# Substitutions in a minibinder against a Tasmanian devil galectin

The target is a galectin from Sarcophilus harrisii, possibly a single domain of the protein: MMPGMTLKLKGKITDDSDGFVINLGHSPKDIVLHFNPRFEEDVIVCNSQVCGKWQKEYRDDHLCFEPGDEIKLLVTFDEDEFQVKLPDGYQVTFPNRESCCHISYCCVKGGFSLTAFKLE

The starting design is a minibinder of 74 residues: GEFTLQVGDIVIRPRYTERSIEMEFRDTSPRRRKGQTFEMNLPRIEDENGRRFLVIRFRLNDREWQTKRLPLPQ

The site centers on the target strands between Ile103 and Glu120. Binder strand 3 makes backbone hydrogen bonds to target Thr115, Phe117 and Leu119, while strand 4 and the following loop pair with target Ser104, Cys106 and Val108. Hydrophobic binder side chains gather around target Phe117.

All structures and binding changes here are computed predictions rather than measurements. Each variant is built from, and compared with, the incumbent, the best design so far.

## 1. F25W/F38L

Binder Phe25 lies against target Leu114 through Phe117, and binder Phe38 pairs with the backbone of target Val108. The variant's predicted affinity is maintained, and the starting design stays. Leu38 reaches target Leu114, but Trp25 loses target Ala116 and Phe117, so gain and loss may cancel.

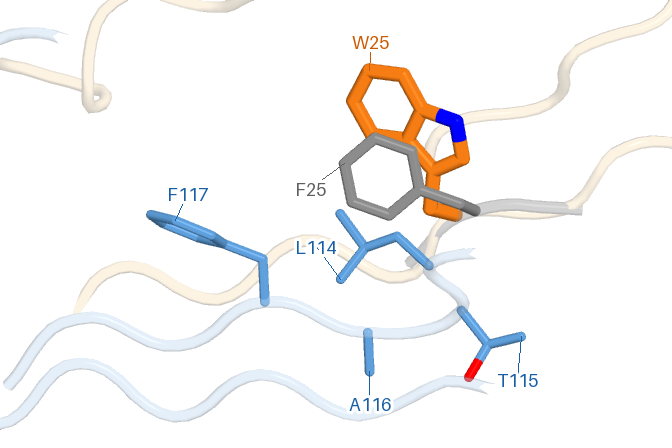
F25W beside target Leu114 through Phe117, with the old side chain gray, the new one orange and target residues blue. In every panel, a dashed line is a polar contact in that particular model; some don't hold up in repeat predictions, and the text doesn't count them.

## 2. Q36L/M40A

Binder loop residue Gln36 grazes the target, while Met40 in strand 4 contacts target Cys106 and Phe117. Relative to the incumbent, Q36L/M40A is predicted to favor complex formation, and both substitutions are carried forward. Leu36 gains a backbone hydrogen bond to target Phe112. The small Ala40 may make room for its neighbors, since binder Phe38 now reaches target Leu114 and Phe117, and binder Leu42 reaches target Cys106.

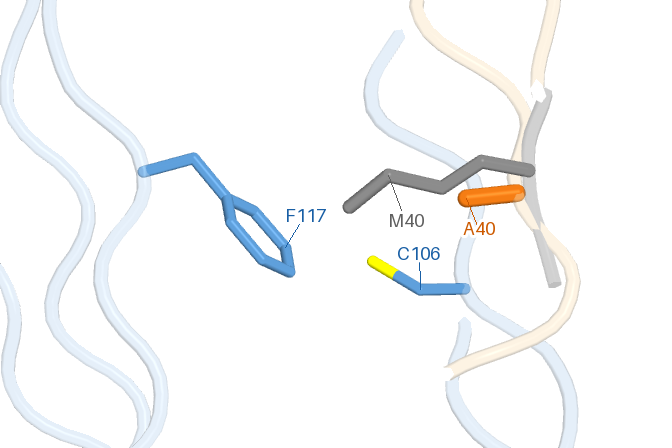
M40A beside target Cys106 and Phe117.

## 3. E22I/F25Y/L42F

Binder Glu22 touches target Lys118, while binder Phe25 and Leu42 both meet target Phe117. After E22I/F25Y/L42F, the computed affinity is much lower. Tyr25 loses target Phe117, and binder Leu36 loses its backbone bond. Phe42 adds target Met1, Leu7 and Leu119, but the larger side chains may fit less well despite this wider reach.

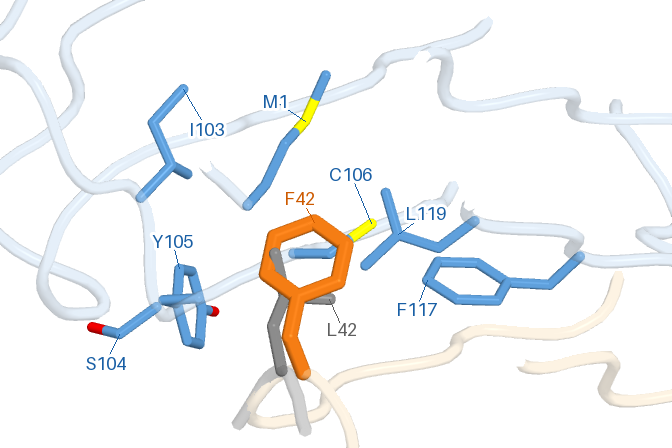
L42F with target Met1, Ile103 through Cys106, Phe117 and Leu119.

## 4. F38M/E39L

In binder strand 4, Phe38 covers target Leu114 and Phe117, and Glu39 hydrogen-bonds to target Tyr105. All told, the variant is predicted to bind much more weakly. Both new side chains keep their neighbors, but leucine cannot replace glutamate's hydrogen bond, a plausible part of the cost.

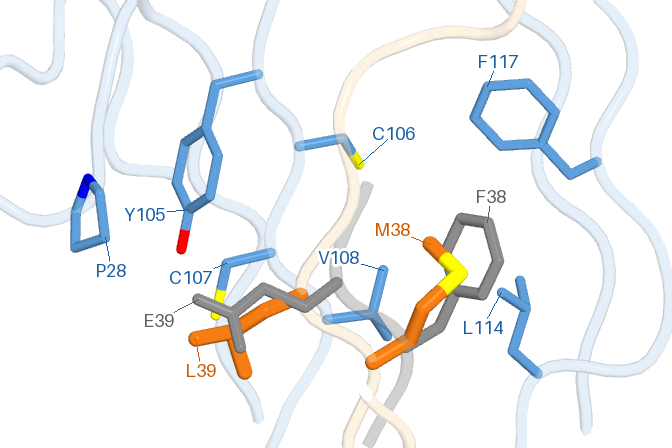
F38M/E39L with target Tyr105 through Val108, Leu114 and Phe117.

## 5. I21L/K34R/L36P

Binder Ile21 and Leu36 make backbone bonds to target Leu119 and Phe112, respectively, while binder Lys34 only skims the surface. The variant's modelled affinity is about the same, so the incumbent remains. Leu21 keeps its bond. Pro36, which has no amide hydrogen, makes none, suggesting that the bond to target Phe112 is dispensable here.

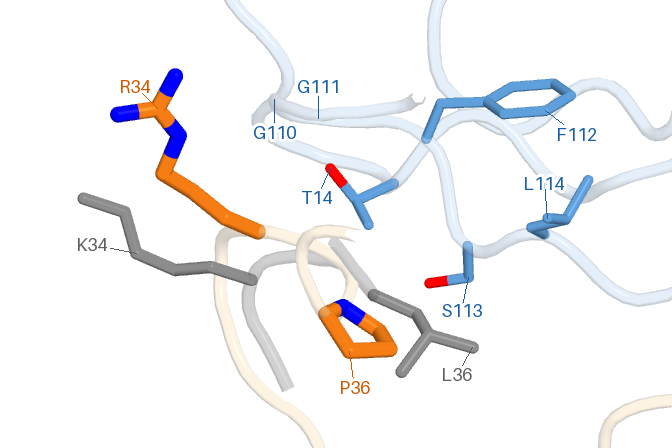
K34R/L36P near target Thr14 and Gly110 through Leu114.

## 6. I21L/E24L

In binder strand 3, Ile21 pairs with target Leu119, and Glu24 scarcely reaches target Thr115 and Ala116. In the model, I21L/E24L favors complex formation, and the variant becomes the incumbent. Leu24 rests on target Ala116, and binder Leu36 gains target Leu114. Covering alanine's methyl group with a nonpolar side chain is a likely benefit, although neither substitution is tested alone.

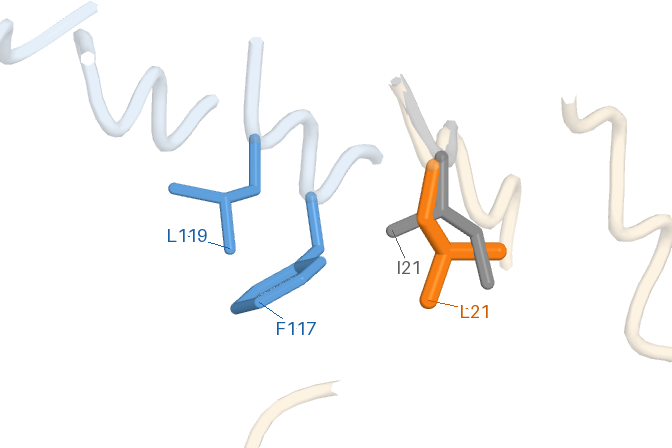
I21L beside target Phe117 and Leu119.

## 7. S20I/F25N/P43I

Binder Ser20 touches target Glu120, Phe25 covers target Leu114, Thr115 and Phe117, and Pro43 meets target Leu119. After these substitutions, the predicted affinity is far lower. No reliable binding arrangement emerges, so new contacts cannot be assigned. Replacing a large aromatic ring with polar asparagine may remove important hydrophobic packing.

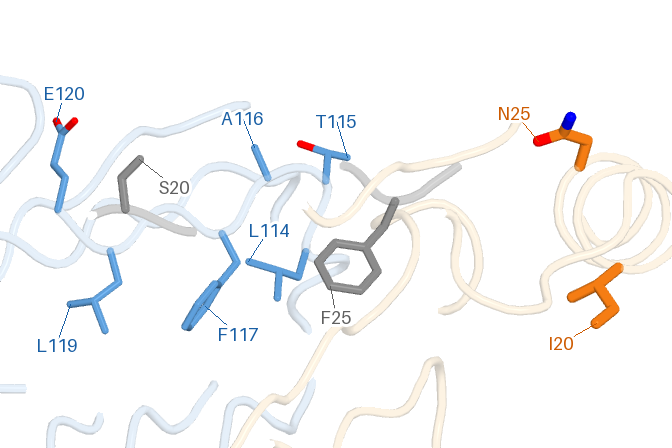
F25N and S20I, with the variant laid onto the earlier design's pose, beside target Leu114 through Phe117, Leu119 and Glu120.

## 8. K34H/L36Y

In the binder loop, Lys34 brushes target Thr14 and Asp16, while Leu36 bonds to target Phe112 and touches target Leu114. Overall, the variant is expected to bind no differently and is not kept. Tyr36 lies against target Ser113 and Leu114 and hydrogen-bonds to the latter's backbone, perhaps trading one attachment for an equivalent one.

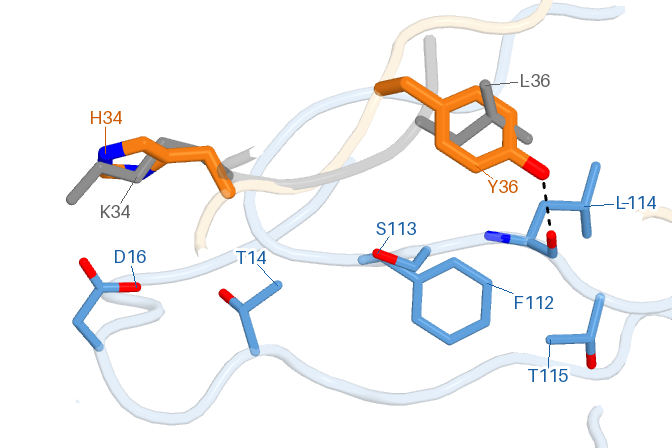
K34H/L36Y near target Thr14, Asp16 and Phe112 through Thr115.

## 9. L21M/T37Q

Binder Leu21 pairs with target Leu119, and loop residue Thr37 leans on target Lys109. The variant's predicted affinity decreases. Both contacts persist, but binder Met23 no longer packs against target Phe117, nor binder Pro43 against target Leu119. The longer, more flexible side chains may unsettle nearby packing.

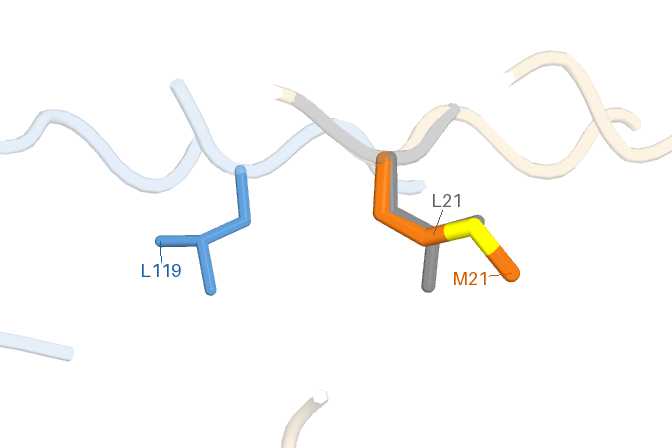
L21M beside target Leu119.

## 10. M23L/T37S/F38L

Binder Met23 and Phe38 meet target Phe117 from strands 3 and 4, and Thr37 touches target Lys109. Relative to the incumbent, M23L/T37S/F38L is computed to favor complex formation, and all three are carried forward. The new residues retain their contacts, while binder Leu36 exchanges its backbone bond to target Phe112 for bonds to target Ser113 and Leu114. More compact side chains may together let the loop settle closer.

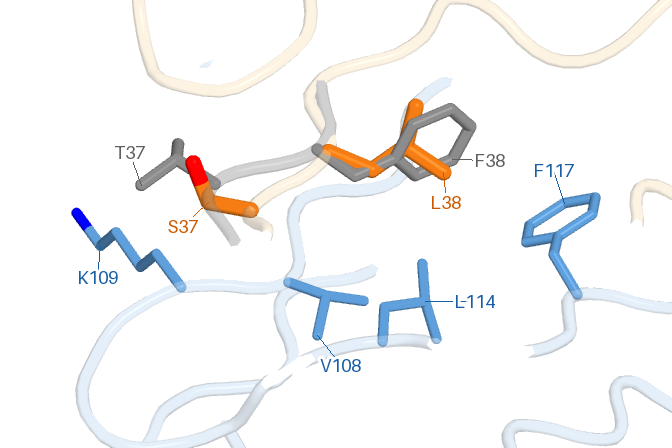
T37S/F38L with target Val108, Lys109, Leu114 and Phe117.

## 11. L23M/L54K

Binder Leu23 sits against target Phe117, whereas Leu54 in strand 6 has no consistent target contact. After L23M/L54K, the modelled affinity is much lower, and the binder cannot be placed with confidence. Earlier incumbents accommodate Met23, so the charged Lys54 may be disrupting the binder's own fold.

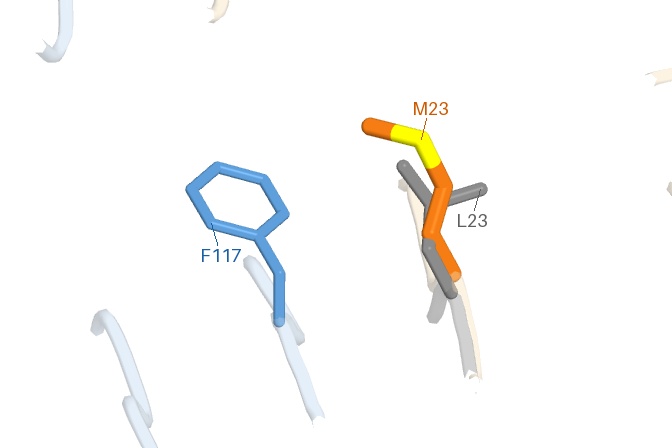
L23M beside target Phe117.

## 12. S20N/L21F/E22Q

Binder Ser20, Leu21 and Glu22 run alongside target Glu120, Leu119 and Lys118. All told, the variant is predicted to bind more weakly. Phe21 reaches target Phe117 while binder Leu23 loses its packing there, suggesting that the new ring displaces a well-fitted neighbor.

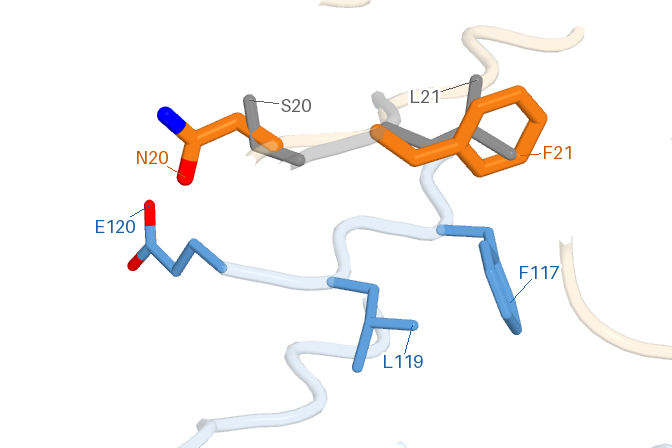
S20N/L21F with target Phe117, Leu119 and Glu120.

## 13. L21V/L23I/L24Y

These strand 3 leucines of the binder meet target Leu119, Phe117 and Ala116, respectively. The variant's computed affinity falls sharply. Their replacements keep the same partners, although binder Leu36 shifts its backbone pairing from target Leu114 to Phe112, and some packing on target Tyr105 and Cys107 disappears. Beta-branched side chains may fit poorly, but the contacts do not clearly explain so large a drop.

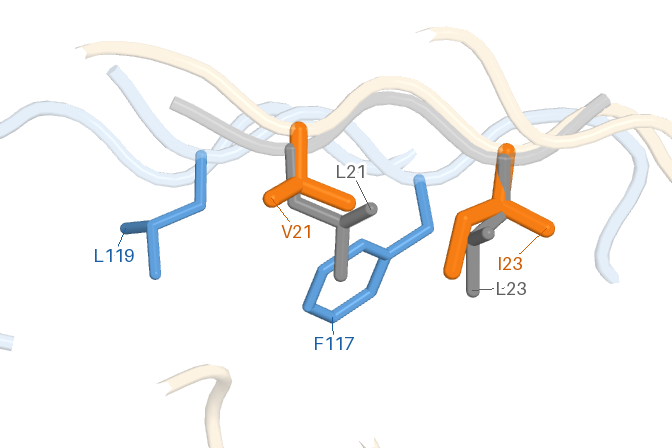
L21V/L23I beside target Phe117 and Leu119.

## 14. G35Q/L38W

Binder Gly35 lightly touches target Thr14, Phe112 and Ser113, and Leu38 covers target Leu114 and Phe117. Against the incumbent, G35Q/L38W is predicted to disfavor complex formation. Gln35 meets target Gly110 and Trp38 adds target Cys106, but binder Leu36 loses its bonds to target Ser113 and Leu114. The added bulk probably shifts the loop.

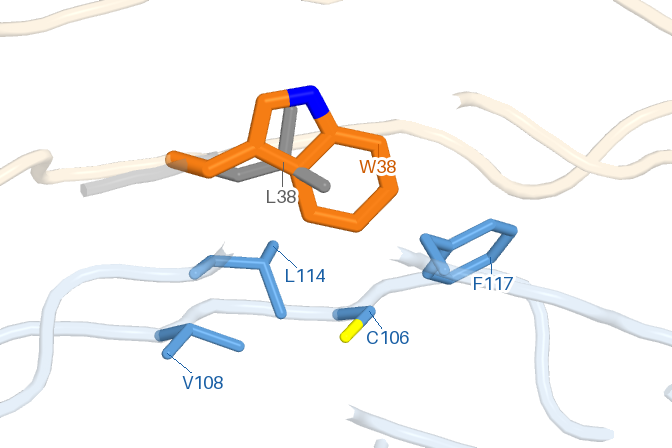
L38W with target Cys106, Val108, Leu114 and Phe117.

## 15. R19M/L23M/K34H

Binder Arg19 has only glancing contacts, Leu23 lies on target Phe117, and Lys34 now forms a salt bridge with target Asp16. After these substitutions, the expected affinity is far lower. Met23 keeps its backbone bond but loses its packing, and histidine, mostly uncharged at neutral pH, does not preserve the salt bridge. Both losses may contribute.

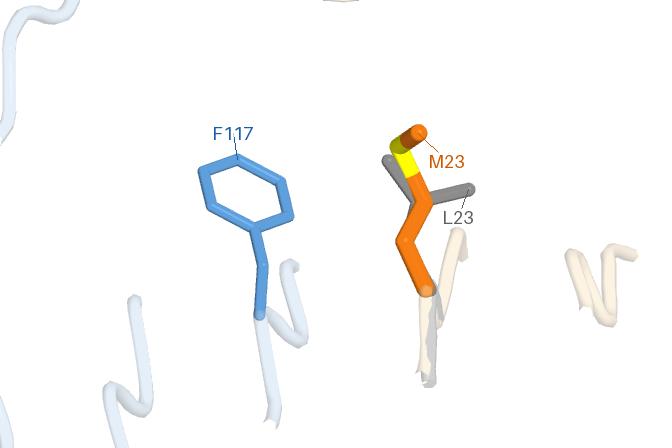
L23M with target Phe117.

## 16. L23M/K34R/G35V

Binder Leu23 contacts target Phe117, Lys34 pairs with target Asp16, and Gly35 skims the surface. On balance, the variant is predicted to bind more weakly. Met23 keeps its contacts, and Val35 takes over the backbone bond to target Leu114 from binder Leu36. Arg34 leaves the salt bridge and approaches target Lys12, likely exchanging attraction for repulsion.

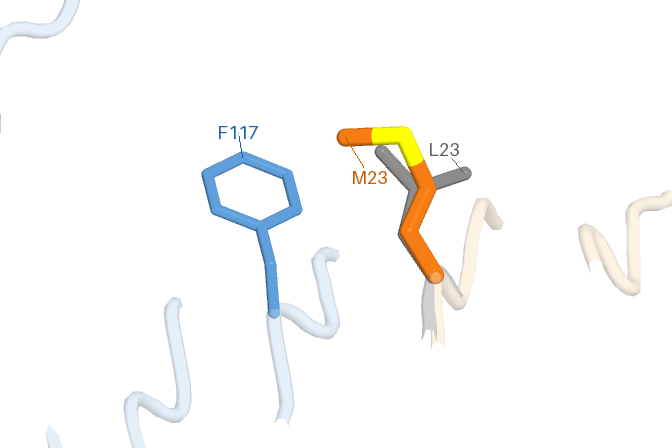
L23M next to target Phe117.

## What the target wants from a binder

Variant 10 is the best design, with predicted binding far stronger than at the start. It carries I21L/M23L/E24L/Q36L/T37S/F38L/M40A: GEFTLQVGDIVIRPRYTERSLELLFRDTSPRRRKGLSLEANLPRIEDENGRRFLVIRFRLNDREWQTKRLPLPQ

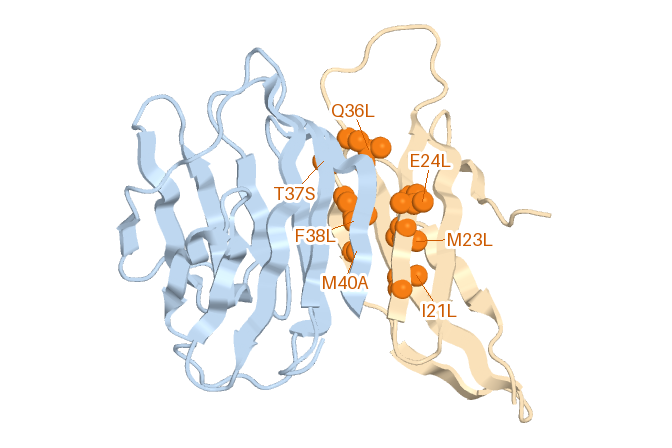
The final complex, with the target pale blue, the binder pale orange and side chains that differ from the start as orange spheres.

The predictions favor backbone pairing through binder positions 21, 23, 25, 38, 40 and 42, with closely fitted hydrophobic side chains around target Leu114 and Phe117. The preferred combination has leucine at 21, 23, 38 and 42, phenylalanine at 25 and a small alanine at 40, while Leu24 covers target Ala116. Polar contacts complete the interface: binder Glu39 with target Tyr105, binder Lys34 with target Asp16, and the backbone of binder Leu36 with target Ser113 and Leu114.

Because substitutions come in groups, individual preferences remain inferences. With that caution, the predictions argue against a small polar residue at 25, losing the polar contacts at 34 or 39, replacing Gly35 with something larger, or putting a charge at 54. They also disfavor bulky rings at 21 or 42 and tryptophan at 38, where new contacts come with the loss of existing ones nearby.